# Mutations in a minibinder against a polyphenol oxidase C-terminal domain-containing protein

The target is a polyphenol oxidase C-terminal domain-containing protein from asterids.

Target sequence: MKRLNSQQFPIKLDKAVRVTVPRPKKSRSRSEKAKEEEILLIHGIEVNREAFVKFDVIINDKDETVIRPIHSEFAGSFVHMPRMHKEGAANIKTCLRLGITHLLEDLGAEEDDGIMVTFVPKQGHGDVTIGGAKIEFDS

Starting binder: ELVRLVFEGTDSPDIYFAVVKVGNRYLAVTFDEKTGTVQASPVPPKKEKLKKVGSFKPKSPEFRRAIEIVLE

Modelled complex:
Amino acid sequence: MKRLNSQQFPIKLDKAVRVTVPRPKKSRSRSEKAKEEEILLIHGIEVNREAFVKFDVIINDKDETVIRPIHSEFAGSFVHMPRMHKEGAANIKTCLRLGITHLLEDLGAEEDDGIMVTFVPKQGHGDVTIGGAKIEFDS
Amino acid sequence: ELVRLVFEGTDSPDIYFAVVKVGNRYLAVTFDEKTGTVQASPVPPKKEKLKKVGSFKPKSPEFRRAIEIVLE
């Protein structure tokens, strides 16, 4: 397991990576939660068009517990299904936007100044690069 | 059985969308067939976003496989 701060991005995801992501605001009121969604933005995702890749995004997991989609800590998954490369750029560049307002309530983390995000490669270790992770609010 | 929603893509006929019930949670899964990108995330239980009924696109074995991969 590798722990990073924002200065170590971009990272090639060849093994599990854990980063602490600060929350711009905490202890959000019912009114605030009704007006906007808290988004974990995983940006600068880059993968070769012909690669088969999977990674999971996990929030506030403890120890080496394997988190699956039924678990409260599961925040999302990214999969790339291979495409034959004919023209244009060899790599796909994209992002992953994960709504986490409800998830943080379920985890009891609404009072926390930040969250621990774990990227868990499940397929294609080393075939995907992640540019960074941050929290934004979307209305 | 799981709750399954079929959603037509808003920007392209190449976008597949499904909601899959997993235990007590719902996952929204999208697949961009042109790029090969699959994304999955939990969705809140708000009914208006989870219960769309529309035309089902022709069955896509690749999208079905993508959902299986997400759930592994």
């Amino acid at each position: 397991m590798k722990r990073l701060n924002s200065q170590q991005f971009p990272i090639k995801l060849d093994k599990a990576v854990r980063v602490t992501v600060p929350r711009p605001k905490k202890s959000r009121s019912r009114s605030e939660k009704a007006k906007e969604e808290e988004i974990l933005l995983i940006h600068g995702i880059e993968v070769n068009r012909e690669a088969f890749v999977k990674f999971d995004v996990i929030i506030n997991d403890k120890d080496e517990t394997v988190i699956r989609p039924i678990h409260s800590e599961f925040a999302g998954s990214f999969v790339h299904m291979p495409r034959m490369h004919k023209e244009g750029a060899a790599n796909i560049k994209t992002c992953l936007r994960l709504g986490i307002t409800h998830l943080l309530e379920d985890l009891g983390a609404e009072e926390d100044d930040g969250i621990m995000v774990t990227f868990v490669p499940k397929q294609g270790h080393g075939d995907v690069t992640i540019g960074g992770a941050k929290i934004e609010f979307d209305s | 059985e799981l709750v399954r929603l079929v959603f037509e893509g808003t920007d392209s006929p190449d976008i597949y969308f499904a909601v899959v019930k997993v235990g007590n949670r719902y996952l929204a899964v999208t697949f961009d067939e042109k790029t090969g990108t699959v994304q999955a995330s939990p969705v809140p239980p708000k009914k208006e976003k989870l219960k769309k009924v529309g035309s089902f696109k022709p069955k896509s074995p690749e999208f079905r496989r993508a959902i299986e991969i997400v759930l592994e």

All structures are predicted, and every effect comes from comparing computed interfaces rather than from measurement.

## R to S at 25, V to W at 38

Consider R to S at position 25 with V to W at position 38. Relative to the starting binder, predicted affinity is sharply lowered, and both mutations are discarded.

Binder R25, on strand 3, hydrogen-bonds to the target backbone at P69, H71 and F74, whereas serine only grazes target I70. On strand 4, W38 keeps the backbone bond to target V79 and reaches M81. Either lost bonds or added bulk could be responsible.

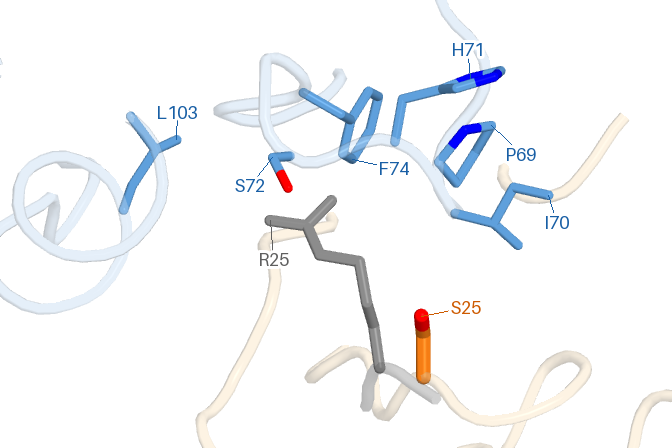
R to S at position 25 near target P69, I70, H71 and F74, with the old side chain gray, the new orange and target residues blue. Dashes in these pictures mark polar contacts in a single prediction; the text counts only contacts that most of the models share.

## V to I at 70, E to I at 72

In comparison to the running best, the binder carrying V to I at position 70 and E to I at position 72 shows essentially no change in predicted affinity. On helix 2, I70 keeps its backbone bond to target K54 and adds packing against S77 and V79, without evident benefit. The binder's last residue stays peripheral. Neither mutation is kept.

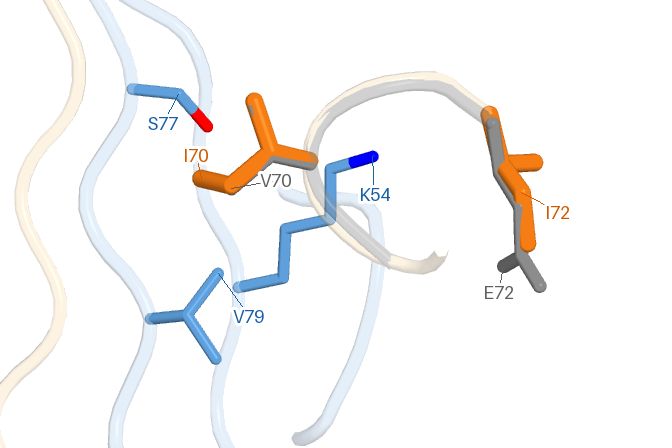
Isoleucines introduced at positions 70 and 72, with target K54, S77 and V79.

## S to P at 55, F to L at 63

Two changes are made to the binder: S to P at position 55 and F to L at position 63. The predicted outcome for binding is an improvement, and both carry forward.

Neither position contacts the target steadily, before or after. Elsewhere, binder T35 gains a backbone hydrogen bond to target H80, and binder V38 meets target M81. Proline may stiffen its loop, or leucine may reseat helix 2, but the round cannot separate them.

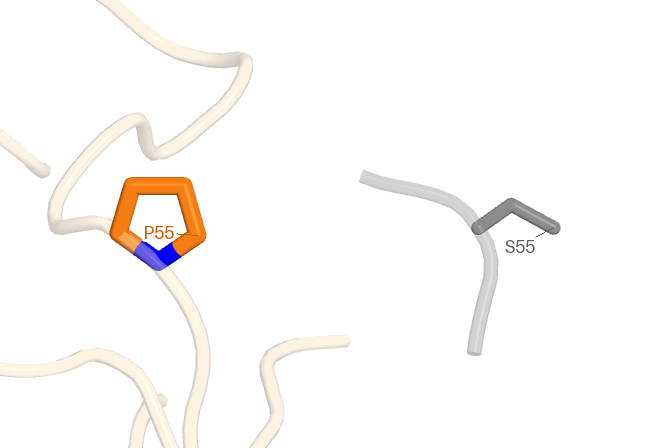
S to P at position 55, with the old binder laid onto the new pose and no target residue close enough to draw.

## R to Y at 25, P to A at 45

Predicted affinity after R to Y at position 25 and P to A at position 45 is about the same, and neither is adopted. Tyrosine gives up arginine's hydrogen bonds but lies against target P69 and I70, while loop residue 45 loses a faint contact with target H102. Those bonds therefore seem dispensable, at least when a large side chain still covers this target loop.

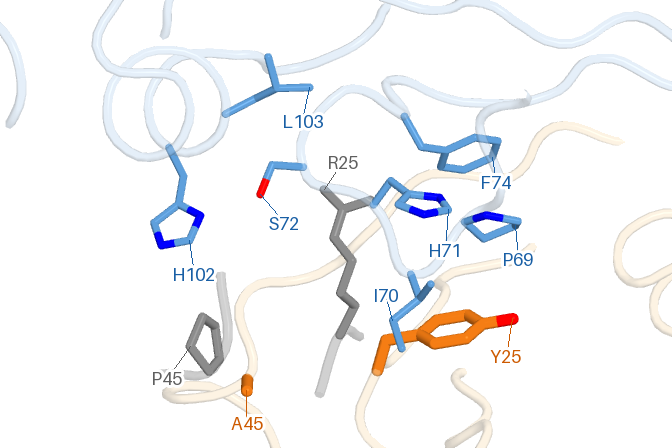
R to Y at position 25 and P to A at position 45, with target P69, I70, F74 and H102.

## F to P at 31, I to L at 69

Introducing F to P at position 31 and I to L at position 69 greatly decreases predicted affinity, so both are dropped.

Binder F31, on strand 3, and I69, on helix 2, both lose target M81. L69 retains target F52 and K54 but not V79, and binder V38 also loses its packing. The hydrophobic cluster appears to loosen, perhaps also because proline, lacking an amide hydrogen, suits a strand poorly.

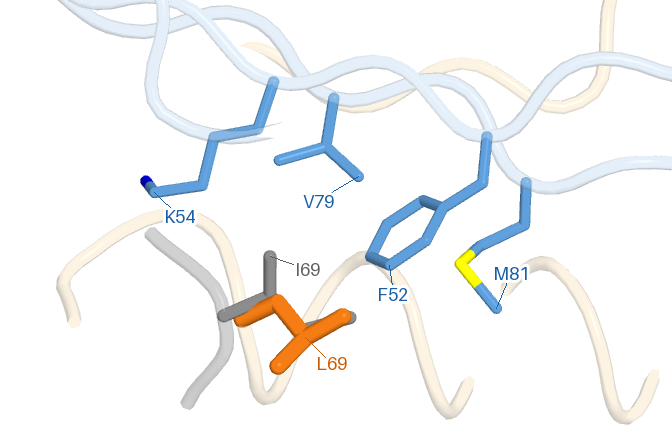
I to L at position 69, with target F52, K54, V79 and M81.

## E to D at 33, L to E at 71

The binder bearing E to D at position 33 and L to E at position 71 is predicted to underperform the running best and is set aside. Loop residue D33 adds a salt bridge to target R83. However, helix residue 71 loses its backbone bond to target R68 and its packing against P69, whose nonpolar ring offers glutamate little. These losses plausibly outweigh the new charge pair.

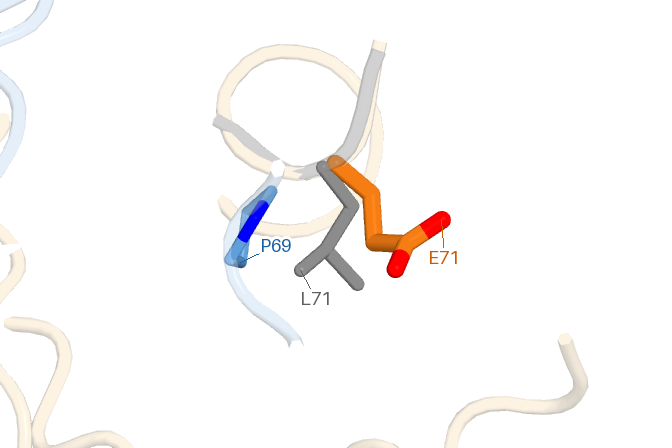
L to E at position 71, with target P69.

## L to G at 27, Q to L at 39

Consider L to G at position 27 with Q to L at position 39. Relative to the running best, modelled affinity is greatly lowered, and neither is kept.

Glycine removes the contact with target F74 and may destabilize binder strand 3. On strand 4, L39 rests against target F78 and L96 but cannot reproduce glutamine's hydrogen bond to the target's C95 backbone. Either loss may matter.

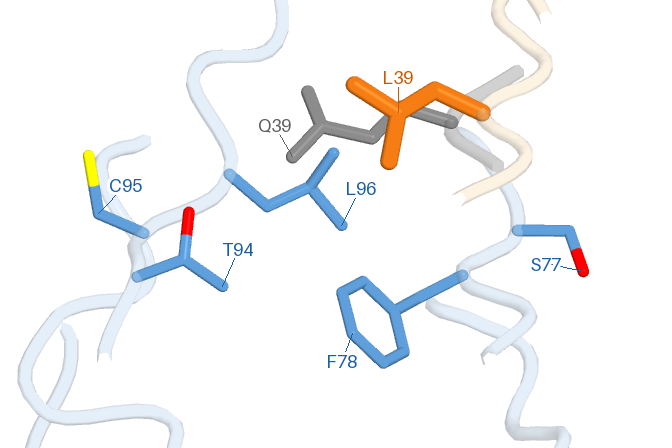
Q to L at position 39, with target F78, C95 and L96.

## A to R at 66, I to T at 69

In comparison to the running best, the binder carrying A to R at position 66 and I to T at position 69 shows a large loss of predicted affinity and is discarded.

On helix 2, R66 now presses against target M81, and T69 keeps isoleucine's partners. Binder F31, V38 and P42 lose packing with target M81, V79 and F74, respectively. Added charge and polarity probably suit this hydrophobic patch poorly.

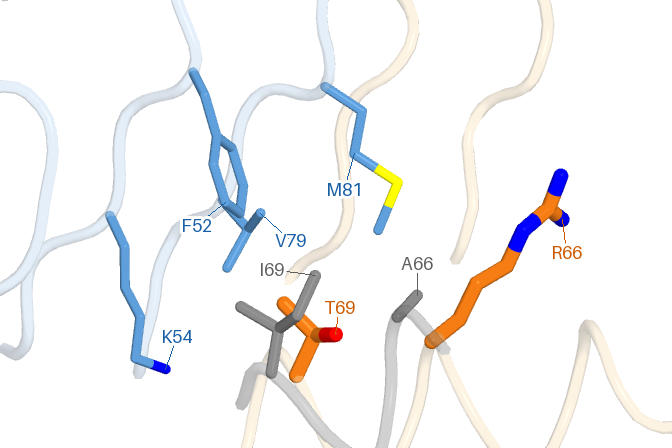
I to T at position 69 and A to R at position 66, with target F52, K54, V79 and M81.

## G to F at 23, K to Y at 34

Two loop changes are made: G to F at position 23 and K to Y at position 34. The computed outcome for binding is no appreciable change, and the running best stands. F23 settles against target I70, while Y34 only brushes target R83 and K86. Extra aromatic surface seems to add little here.

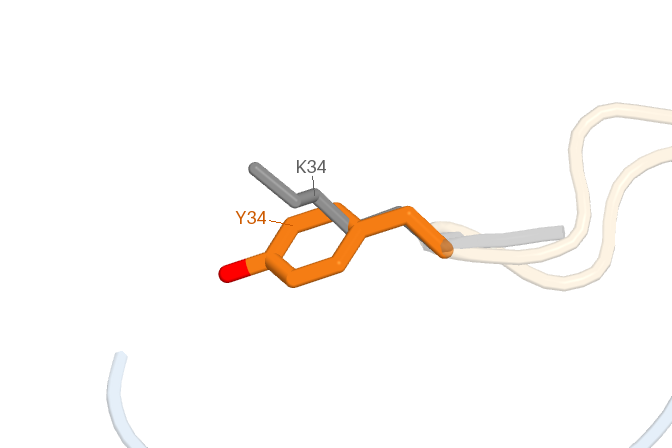
K to Y at position 34, with no target residue close enough to draw.

## V to W at 38, E to Q at 62

Predicted affinity after V to W at position 38 and E to Q at position 62 is strongly reduced, and both are rejected.

Helix position 62 has no stable target contact in either design. W38 keeps valine's contacts, but binder F31 loses target M81, suggesting crowding. Tryptophan here also accompanies the large loss in the first round, making it the likelier cause, although it is not tested alone.

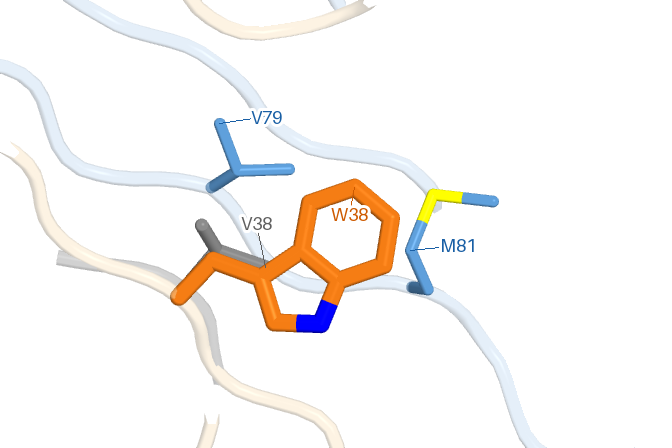
V to W at position 38, with target V79 and M81.

## P to Y at 42, E to K at 72

Introducing P to Y at position 42 and E to K at position 72 leaves predicted affinity about the same, so neither carries forward.

On strand 4, Y42 trades packing against target F74 and A75 for a backbone bond to A75, hydrogen bonds to H102 and D106, and packing against H102 and L103. K72 preserves the backbone bond to target R68. The contacts do not explain why these additions bring no gain.

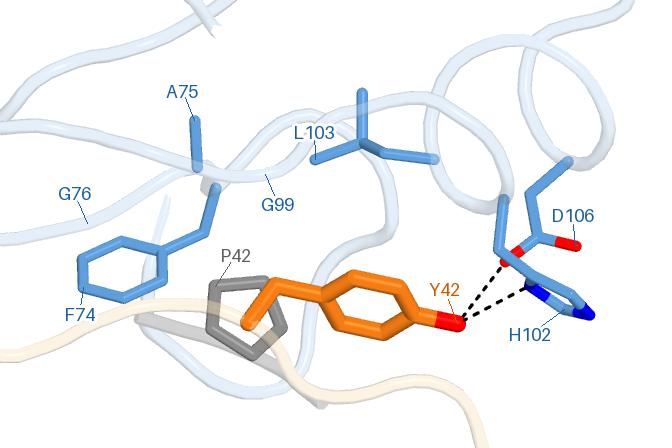
P to Y at position 42, with target F74, A75, H102, L103 and D106.

## V to P at 22, P to A at 45

The binder bearing V to P at position 22 and P to A at position 45 underperforms the running best in the prediction and is dropped. P22 still meets target I70, and A45 loses only a marginal contact with target H102, so contacts explain little. Since A45 is tolerated in an earlier pairing, proline straining binder strand 2 is the likelier reason.

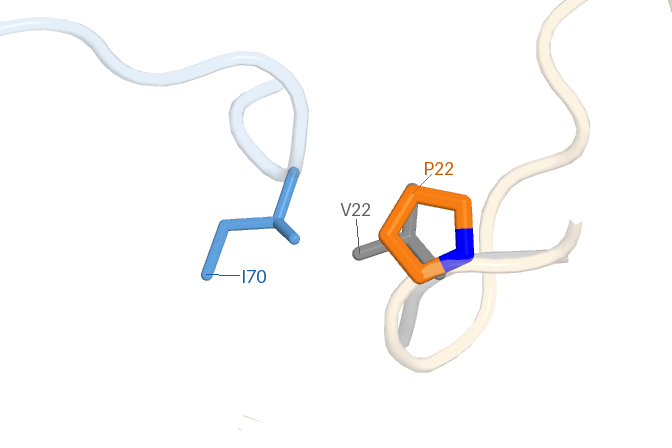
V to P at position 22, with target I70.

## K to Q at 34, E to M at 72

Consider K to Q at position 34 with E to M at position 72. Predicted affinity is neither clearly raised nor lowered, and the running best stays. Q34 only skims target R49 and R83. M72 holds target R68 through its own backbone, which may explain this position's tolerance of different side chains.

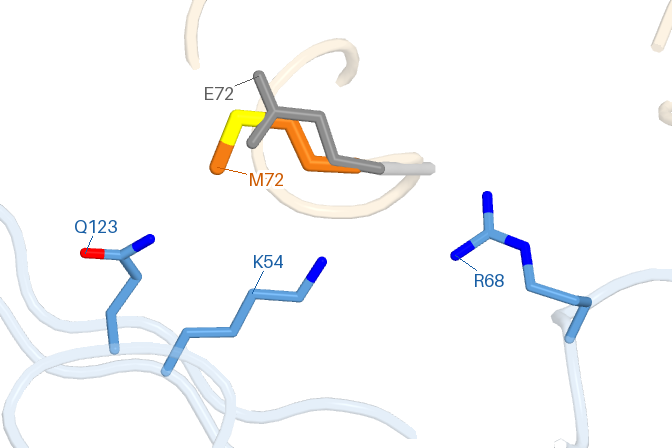
E to M at position 72, with target K54, R68 and Q123.

## P to A at 42, K to Y at 49

In comparison to the running best, the binder carrying P to A at position 42 and K to Y at position 49 shows a gain in predicted affinity. Both carry forward.

Alanine supplies the amide hydrogen that proline lacks, extending strand pairing to target A75, and its backbone also bonds to target H102. Binder E72 gains a backbone bond to target K54. Yet Y42 makes the A75 bond without a gain, so small size may also matter. Position 49, on helix 1, makes no lasting target contact but could contribute indirectly.

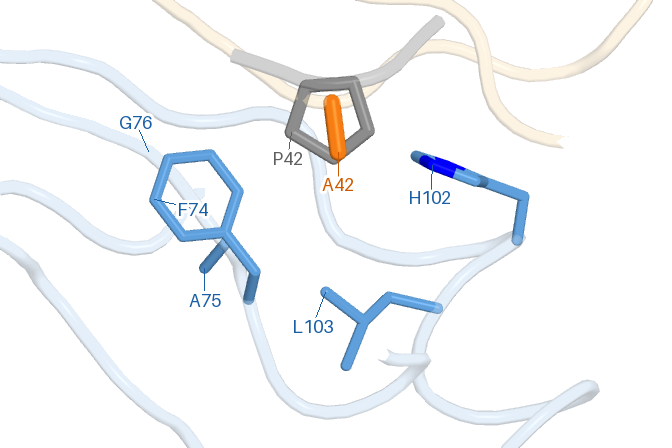
P to A at position 42, with target F74, A75 and H102.

## E to V at 1, G to N at 36

Two changes are made: E to V at position 1 and G to N at position 36. The expected outcome for binding is little change, and neither is retained. V1 touches target I70 as glutamate does. On strand 4, N36 keeps its pairing with target M81 and adds hydrogen bonds to the M81 and P82 backbone. Binder T35 loses its bond to target H80, possibly offsetting this.

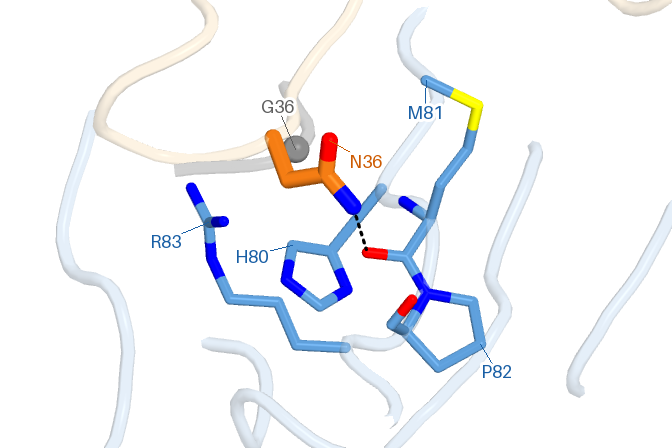
G to N at position 36, with target H80, M81, P82 and R83.

## V to I at 22, L to S at 27

Predicted affinity after V to I at position 22 and L to S at position 27 is essentially unchanged, and neither is kept. I22 adds packing against target P69, while S27 nearly loses target F74. Binder R25 exchanges its bonds to target P69 and F74 for a salt bridge with D106. Leucine at 27 thus appears replaceable, though these gains may mask a cost.

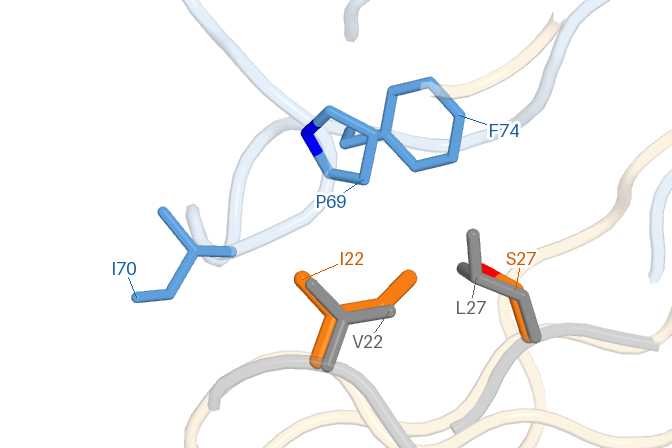
V to I at position 22 and L to S at position 27, with target P69, I70 and F74.

## The final design and what the predictions favor

The best design carries S to P at position 55, F to L at position 63, P to A at position 42 and K to Y at position 49. It is predicted to bind far better than the starting binder, with a confidently modelled interface.

Final binder: ELVRLVFEGTDSPDIYFAVVKVGNRYLAVTFDEKTGTVQASAVPPKKEYLKKVGPFKPKSPELRRAIEIVLE

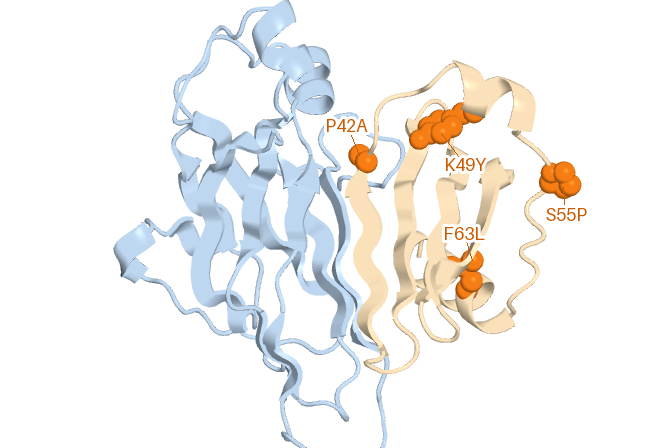
The final complex, with the target pale blue, the binder pale orange and mutated side chains as orange spheres.

The predictions favor a binder strand whose positions 36, 38, 40 and 42 pair with the target backbone at M81, V79, S77 and A75. Alanine suits position 42, although its gain is shared with Y49. Binder P55 and L63 are favored as a pair, apparently acting indirectly.

Around target F52, V79 and M81, the predictions favor closely fitting hydrophobic side chains: binder F31, V38 and I69. They also support keeping a hydrogen-bonding glutamine at 39, leucine at 71 against target P69, and a large residue such as arginine or tyrosine at 25. Binder positions 1, 23, 34, 70 and 72 tolerate the substitutions tried, without benefit.

Because mutations come in pairs, individual blame remains an inference. With that limit, the predictions argue against tryptophan at 38, proline at strand positions 22 and 31, glycine at 27, and charged or polar replacements at 66, 69 and 71.